# Designing a nanobody against dihydrofolate reductase

The surface this nanobody covers on dihydrofolate reductase joins helices and loops, mixing hydrophobic side chains with exposed charges. Every structure and outcome here comes from calculation, and none from a binding assay.

Target sequence: MRISIIAAMAEDRVIGIENRLPWSLPADMQWFRRHTLGKPVIMGRKTFESIGRPLPKRTNVVVTGDPSYRAEGCRVVHSIDAALEAAQPAEEVMVIGGATFYQQILPRADRLYLTRVHAVIEGDAWFPSIDSSEWRETEREERPADADNPHGMAFQVLERK

Starting nanobody: QVQLQESGGGLVQPGGSLRLSCAASGSIYSNNIMGWYRQTPGNQRELVATISTYGKTVYADSLKGRFTISRENAENTVYLQMNSLKPEDTAIYYCKYIGLLLYDEIVEYWGQGTQVTVSS

In silico complex, binder last:
């Protein structure tokens, strides 16, 4: 089973503020949907709470240290290994955040789907540093800002060497 | 569902000003983009300006300096201030709304349009 991370970040690797995305980018949401539909998604509790409900057409796995936590429509687990087990059977599992969970899972990830938002934005959550010697960029698409997407962005796929 | 109510169009002399407004109602997503497009007969709708809930604006290059978009998030209302109007600004102006439900869906709605006529 391939372990993949999907994330969008502004400059300096900012991924959020106060448990929300500080941008409006339909193209990023289309990229996210395209790469997660029909695949299990794994997330931390804070990320689930910011979404507010299970994502449709996907198995939703929520990781939390709270043994009493319940999330209707989701599989609630208490470790990374339990989350990966709960996602099976699958060819690819998608880790969708948040910041702490990205940092914990990154050493085990096989693939990164990244959106680089071309903006300087203040935030309180960051994607972990990526060691470029460990990753090969296999896809890149630059996309300028337009009427519907007020920031330009790049879509990347990185494969672990 | 989202409904868009446009107002402020009309007839104006060249060099004059108009202010359009568009109020969105219904199932409004907190993260959205609203804006204005215009259309002349026989042509496609063209961008005038958009503004996100975070205040980020996009303008058509040809309209920079004459038109200003702004919004009031508490009332889900956007405004287009149009100054130094020219006969070529004559068009139907449509409000557009794009709602973003985080990682779930994107919805798009159009207003009925409001006529702006700049007569020489």
């Amino acid at each position: 089973m391939r372990i993949s991370i999907i994330a969008a970040m502004a400059e300096d690797r900012v991924i959020g503020i106060e448990n929300r995305l500080p941008w409006s980018l339909p193209a990023d949401m289309q990229w996210f949907r395209r790469h997660t539909l029909g695949k299990p998604v794994i997330m931390g509790r804070k990320t689930f709470e910011s979404i507010g409900r299970p994502l449709p057409k996907r198995t939703n796995v929520v990781v939390t240290g709270d043994p009493s936590y319940r999330a209707e429509g989701c599989r609630v687990v208490h470790s990374i290994d339990a989350a990966l087990e709960a996602a099976q059977p699958a060819e690819e599992v998608m880790v969708i955040g948040g910041a702490t969970f990205y940092q914990q899972i990154l050493p085990r990830a096989d693939r990164l789907y990244l959106t680089r938002v071309h903006a300087v934005i203040e935030g309180d959550a960051w994607f972990p540093s990526i060691d470029s010697s460990e990753w090969r960029e296999t896809e890149r698409e630059e996309r300028p800002a337009d009427a519907d997407n007020p920031h330009g962005m790049a879509f990347q796929v990185l494969e672990r060497k | 569902q989202v409904q868009l109510q446009e107002s402020g169009g009309g007839l104006v002399q060249p060099g004059g000003s108009l202010r359009l407004s568009c109020a969105a109602s219904g199932s409004i997503y907190s993260n959205n983009i609203m804006g204005w497009y215009r259309q002349t007969p026989g042509n496609q709708r063209e961008l005038v300006a958009t503004i996100s809930t975070y205040g980020k604006t996009v303008y058509a290059d040809s309209l920079k300096g004459r038109f200003t978009i702004s919004r009031e998030n508490a009332e889900n209302t956007v405004y287009l201030q149009m100054n130094s109007l020219k006969p070529e600004d004559t068009a139907i102006y449509y409000c557009k709304y794009i709602g973003l439900l985080l990682y779930d869906e994107i919805v798009e709605y159009w207003g009925q349009g409001t006529q702006v006529t700049v007569s020489s």

Residues are numbered sequentially along each chain, without an antibody numbering scheme. Each step makes substitutions in the nanobody and is compared with the working design, the best one so far.

## Step 1: V58L

Val58, in CDR2, rests against the target's Ala147 and Pro150. What does one more carbon do here?

Prediction: Computed binding goes down, and the starting design stays. The leucine variant yields no reliable pose, so we can only infer that the longer side chain fits this loop less well.

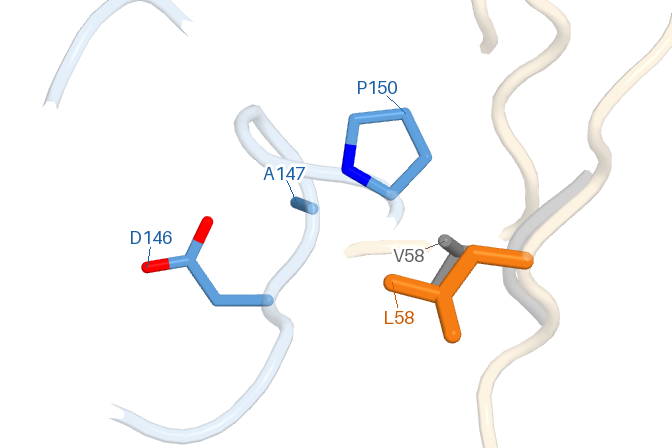
V58L beside target Asp146, Ala147 and Pro150, with the old side chain gray, the new one orange and target residues blue. Only one of the repeated predictions is pictured each time, with dashes for its possible hydrogen bonds; a bond that most other predictions lack is treated as absent in the text.

## Step 2: L102G

Leu102, in CDR3, packs against the target's Leu21 and Ile51. What happens without its side chain?

Prediction: The calculation favors glycine, which enters the working design. Gly102 only grazes target Met29 and Ile51, but its neighbors rearrange: Asp104 gains a salt bridge to target Arg58 and leaves Pro56, while Tyr103 leaves target Leu55. Extra room or backbone freedom may let the loop settle better.

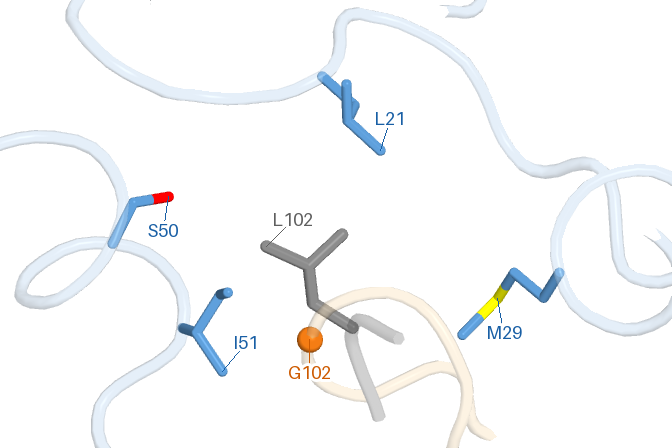
L102G near target Leu21, Met29 and Ile51.

## Step 3: L100F

Leu100, in CDR3, lies against the target's Ser24, Pro26 and Met29. How does an aromatic ring fare there?

Prediction: Computed binding falls sharply, and leucine is kept. No dependable pose emerges, though a rigid ring may simply be too bulky for this spot.

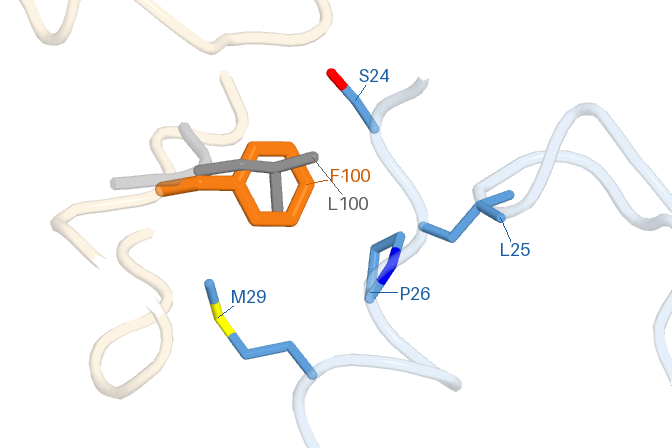
L100F by target Ser24, Pro26 and Met29.

## Step 4: I33S and Y103L

Ile33, in CDR1, touches the target's Ser24 and Pro26, while Tyr103, in CDR3, meets its Leu21, Phe32, Thr47 and Ile51. What if both shrink?

Prediction: Computed binding is about level, so neither substitution is adopted. Ser33 has no stable contact, while Leu103 holds on to target Phe32 and Ile51. That remaining hydrophobic packing may suffice, although the two effects cannot be separated.

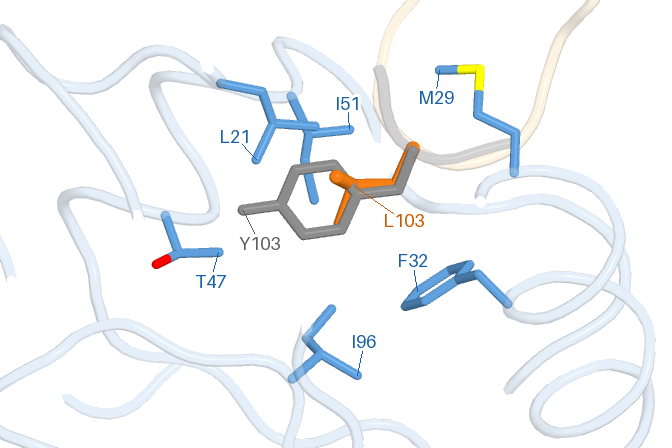
Y103L among target Leu21, Phe32, Thr47 and Ile51.

## Step 5: Y54P

Tyr54, in CDR2, hydrogen-bonds to the backbone of target Leu21 and packs on Pro22 and Trp23. What does proline make of this position?

Prediction: The calculation has no real preference, and tyrosine stays. Pro54 touches only target Trp23, suggesting that the hydrogen bond contributes little overall.

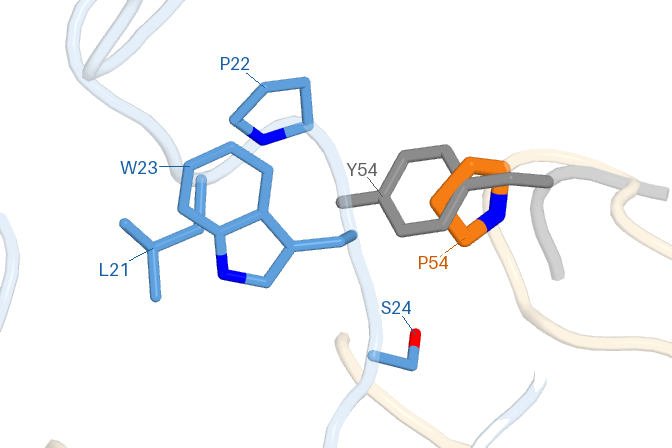
Y54P beside target Leu21, Pro22 and Trp23.

## Step 6: Y54F

Tyr54 still offers its hydroxyl to target Leu21 and its ring to Pro22 and Trp23. What if only the hydroxyl goes?

Prediction: Computed binding goes up, and Phe54 is carried forward. The ring keeps both packing partners without the hydrogen bond. A hydroxyl must shed water to enter an interface, and this one may not have repaid that cost.

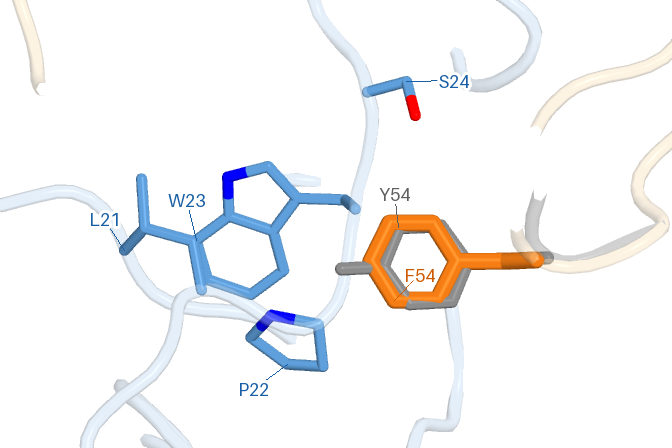
Y54F against target Leu21, Pro22 and Trp23.

## Step 7: N31Q and L101M

Asn31, in CDR1, hydrogen-bonds to the target's Trp23 backbone and to Ser24, which it also packs against. Leu101, in CDR3, brushes target Met29 and Arg53. How do longer side chains behave?

Prediction: The pair is strongly disfavored and is dropped. Gln31 retains just the hydrogen bond to target Ser24, while Met101 is as peripheral as leucine. Glutamine may overreach, but neither substitution is tested alone.

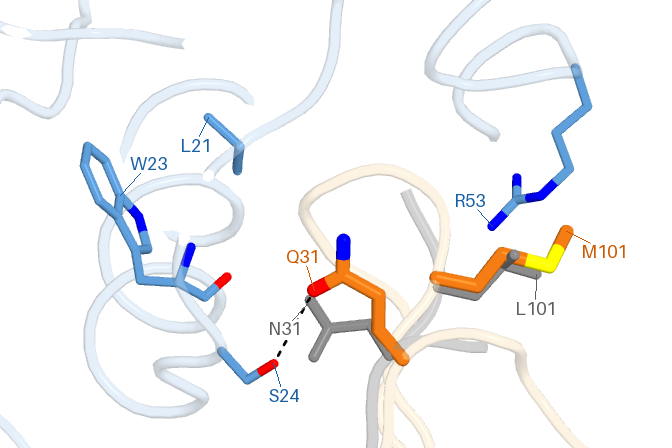
N31Q and L101M with target Trp23, Ser24 and Arg53.

## Step 8: F54M and L100I

Phe54 covers the target's Pro22 and Trp23, and Leu100 its Ser24, Pro26 and Met29. What follows when both change shape but stay hydrophobic?

Prediction: Computed binding drops steeply, leaving the working design as it is. The variant has no trustworthy pose. Losing the ring or moving the branch point could each spoil the fit.

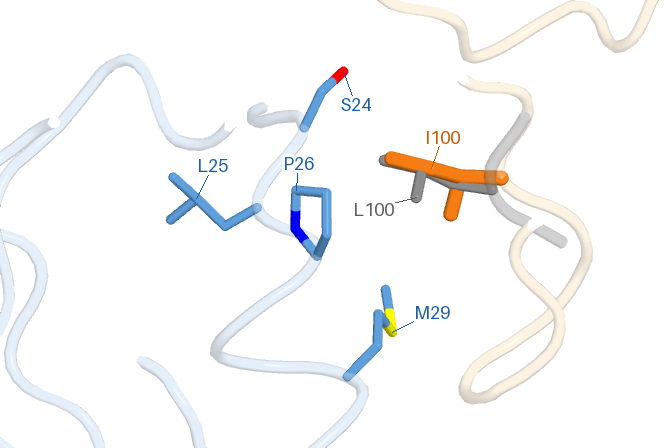
L100I near target Ser24, Pro26 and Met29.

## Step 9: S52L and T53S

Ser52 and Thr53, in CDR2, each skim the target's Ser24. What if the first grows and the second shrinks?

Prediction: The calculation heavily disfavors the combination, so both are set aside. Leu52 packs on target Trp23 and Ser24, and Ser53 makes no lasting contact. Meanwhile, Asn31 loses its bond to target Trp23 and its packing on Ser24, and Phe54 leaves Trp23. Leucine may be displacing its neighbors, though Ser53 could contribute.

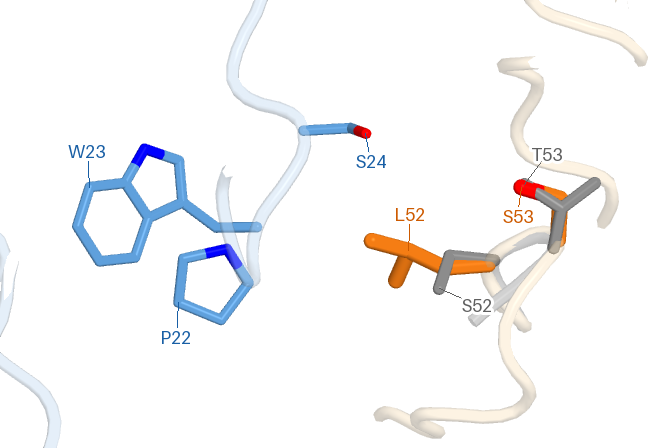
S52L and T53S near target Pro22, Trp23 and Ser24, with the old binder laid onto the new pose.

## Step 10: S52Y

Ser52 again starts in faint contact with the target's Ser24. What does tyrosine do on its own?

Prediction: Computed binding goes down a long way, and serine remains. Tyr52 hydrogen-bonds to the backbone of target Ala147 and packs on Pro150, and Leu101 gains packing on target Arg53. However, Asn31 loses its bond to target Trp23, and both Asn31 and Ile33 stop packing on Ser24. The ring probably pushes CDR1 out of place.

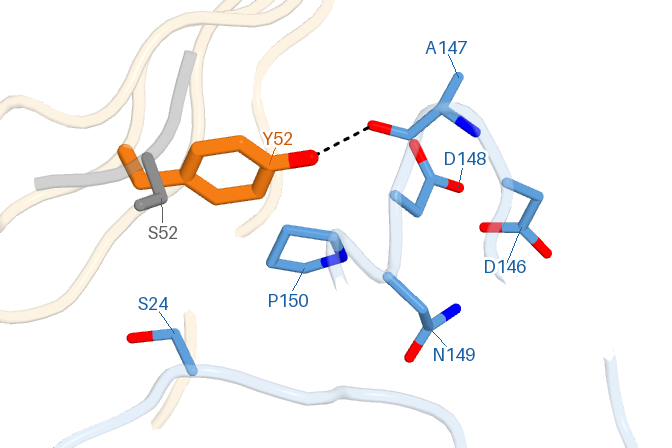
S52Y between target Ser24, Ala147 and Pro150.

## Step 11: Y103E

Tyr103 sits among the target's Leu21, Phe32, Thr47 and Ile51. How is a negative charge received?

Prediction: Glutamate is strongly disfavored and is not retained. It touches target Phe32 and Ile51, just as leucine does in step 4. The likely difference is the cost of placing a charge in hydrophobic surroundings without a partner.

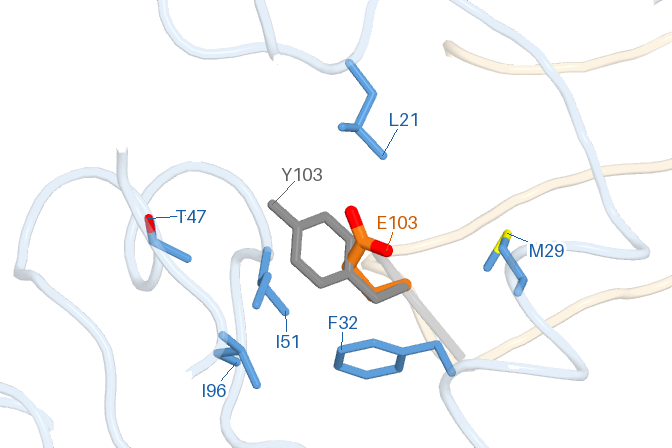
Y103E among target Leu21, Phe32, Thr47 and Ile51.

## Step 12: I28T and S52T

Ile28, in CDR1, has no consistent target contact, and Ser52 only grazes the target's Ser24. What does threonine do at both?

Prediction: Computed binding rises, and both substitutions join the working design. Thr28 stays off the target, while Thr52 packs on target Ser24 and Pro150; Asn31 gives up its packing on Ser24. An added methyl at 52 plausibly fills a small gap, but the gain belongs to the pair.

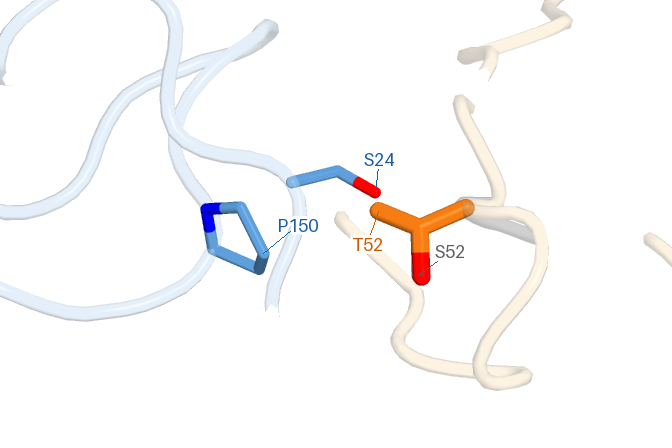
S52T between target Ser24 and Pro150.

## Step 13: I33Q

Ile33 now packs on the target's Ser24, Pro26 and Asp148. How does a polar amide compare?

Prediction: The calculation disfavors glutamine, so isoleucine stays. Gln33 hydrogen-bonds to target Ser24 and the Asp148 backbone, and Phe54 gains contact with Ser24. Yet Gln33 no longer packs on Ser24 or Pro26, and Thr52 leaves target Pro150. Since serine is tolerated in step 4's pair, the trouble may be a long polar group unsettling its neighbors.

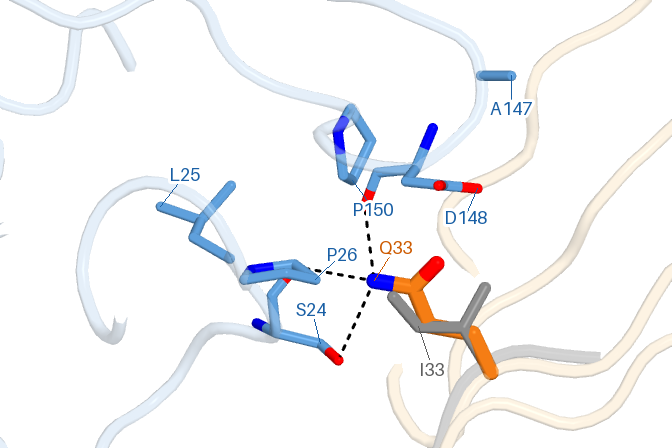
I33Q with target Ser24, Pro26 and Asp148.

## Step 14: I98L

Ile98, in CDR3, leans on the target's Asp148. Does the position of its branch matter?

Prediction: Computed binding hardly moves, and Ile98 is kept. Leucine makes the same contact, suggesting that either shape serves. Asn31 loses its bond to target Trp23, so that loss alone probably cannot explain the earlier drops.

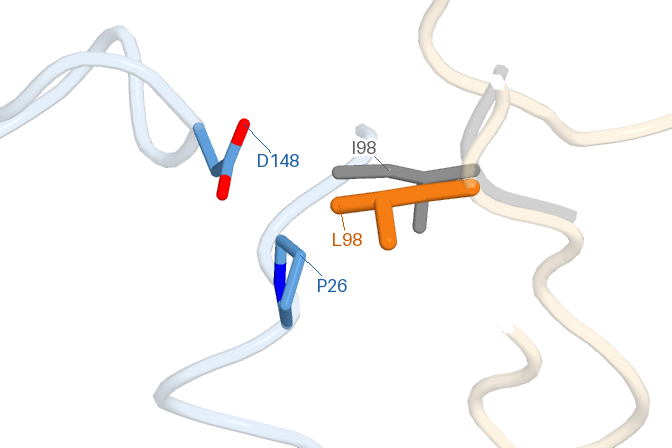
I98L near target Pro26 and Asp148.

## Step 15: F54R

Phe54 lies on the target's Pro22 and Trp23. What happens with a long, positive side chain?

Prediction: Computed binding declines, and phenylalanine holds its place. Arg54 touches only target Pro22, while Asn31 loses its bond to target Trp23 and Ile33 leaves target Asp148. An unpaired charge likely suits this nonpolar patch poorly.

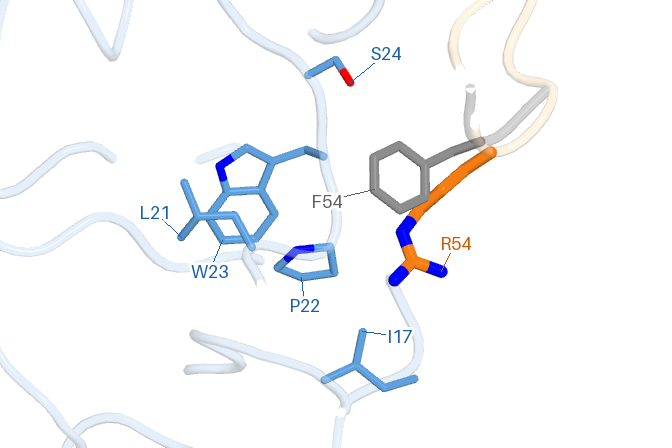
F54R beside target Pro22 and Trp23.

## Step 16: F54Y and D104W

Phe54 packs on the target's Pro22 and Trp23. Asp104, in CDR3, packs on target Phe32 and Arg33 and forms salt bridges with Arg33 and Arg58. How do tyrosine and tryptophan fare together?

Prediction: They are disfavored by a wide margin and discarded. Tyr54 contacts target Trp23 and hydrogen-bonds to His151. Trp104 spreads over target Arg33, Leu37, Leu55, Pro56 and Arg58, with its backbone bonded to Arg33. The salt bridges vanish, and Ile33, Thr52 and Tyr103 each lose packing. Removing the charge may be costly, but step 6 also counts against tyrosine.

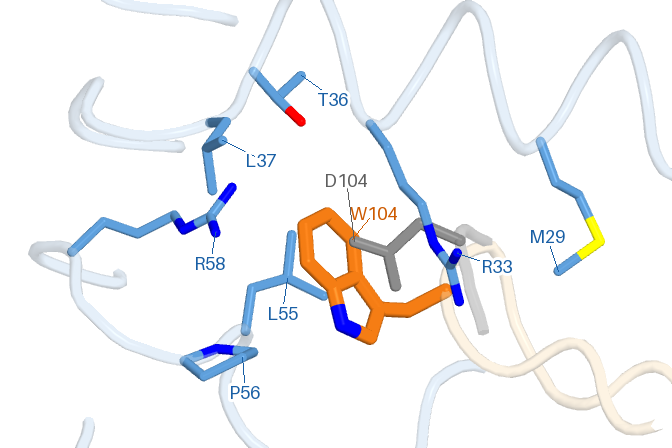
D104W near target Arg33, Leu37, Leu55, Pro56 and Arg58.

## Step 17: D104E

Asp104 pairs with the target's Arg33 and Arg58 and touches Phe32. What if the same charge reaches farther?

Prediction: The calculation rates the two about equally, and aspartate stays. Glu104 packs on target Phe32, Arg33 and Leu55 and bridges only to Arg58. Keeping that charge pair may be enough.

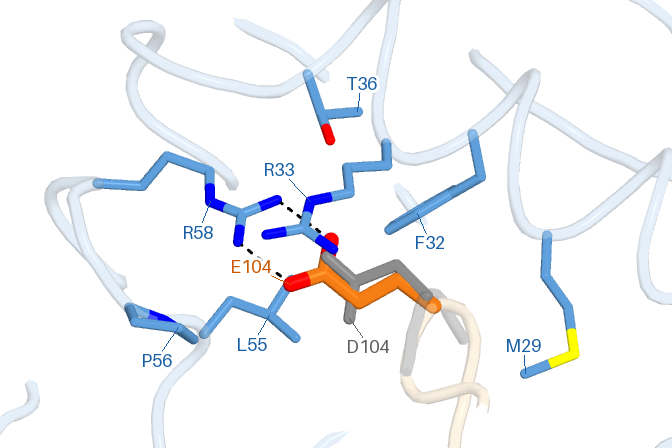
D104E with target Phe32, Arg33, Leu55 and Arg58.

## Step 18: G102S and Y103F

Gly102 lightly touches the target's Met29 and Ile51, and Tyr103 packs on its Leu21, Phe32, Thr47 and Ile51. What if one gains a hydroxyl and the other loses one?

Prediction: Computed binding goes down, and neither is adopted. Ser102 hydrogen-bonds to the backbone of target Ile51, and Phe103 keeps all of tyrosine's packing partners. The contacts do not explain the decline, though glycine's flexibility may be missed.

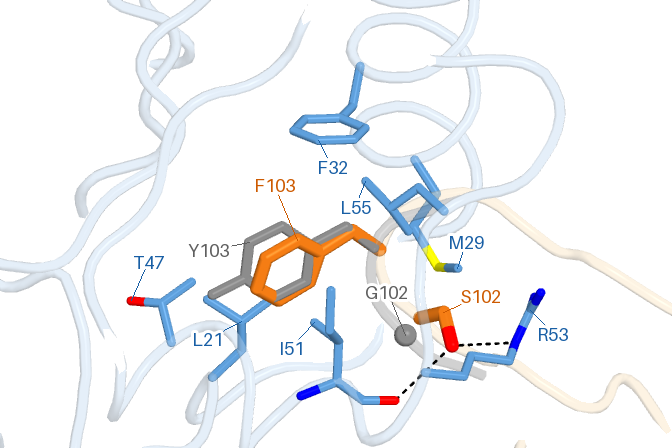
G102S and Y103F near target Leu21, Phe32, Thr47 and Ile51.

## What this target wants from a binder

The best design is the one from step 12, carrying I28T, S52T, Y54F and L102G. Its computed binding is far above the starting design's, and its interface is modelled with confidence.

Final nanobody: QVQLQESGGGLVQPGGSLRLSCAASGSTYSNNIMGWYRQTPGNQRELVATITTFGKTVYADSLKGRFTISRENAENTVYLQMNSLKPEDTAIYYCKYIGLLGYDEIVEYWGQGTQVTVSS

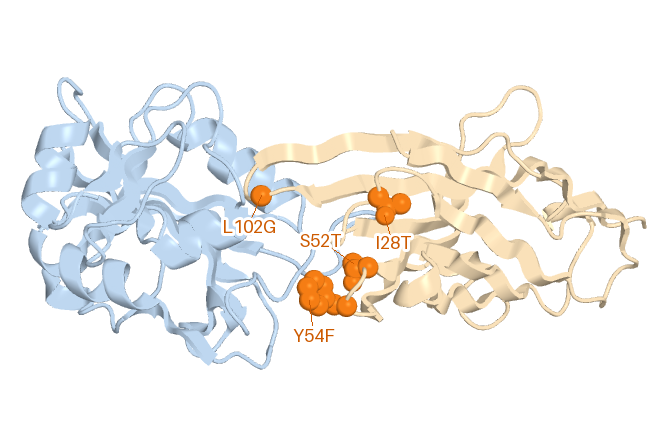
The whole final complex, with the target pale blue, the binder pale orange and side chains that differ from the start as orange spheres.

In CDR3, the predictions favor leucine at 100 against target Pro26 and Met29, glycine at 102, and an uncharged, largely hydrophobic residue at 103 against target Phe32 and Ile51. An acid at 104 pairs with target Arg58. Further modelled contacts go untested: Lys96 with target Asp148, Glu105 with target Arg53, and Ile106 with target Pro26, Met29 and Gln30.

In CDR2, they favor phenylalanine at 54 over target Pro22 and Trp23, a small residue such as threonine at 52, and valine at 58 against target Ala147 and Pro150. In CDR1, the favored design keeps Asn31 and Ile33 beside target Ser24.

The predictions argue against large side chains at 52, phenylalanine at 100, glutamine at 33, and unpaired charges at 54 or 103. Above all, they favor a fit that leaves neighboring contacts in place, since a new hydrogen bond often accompanies lower computed binding on this surface.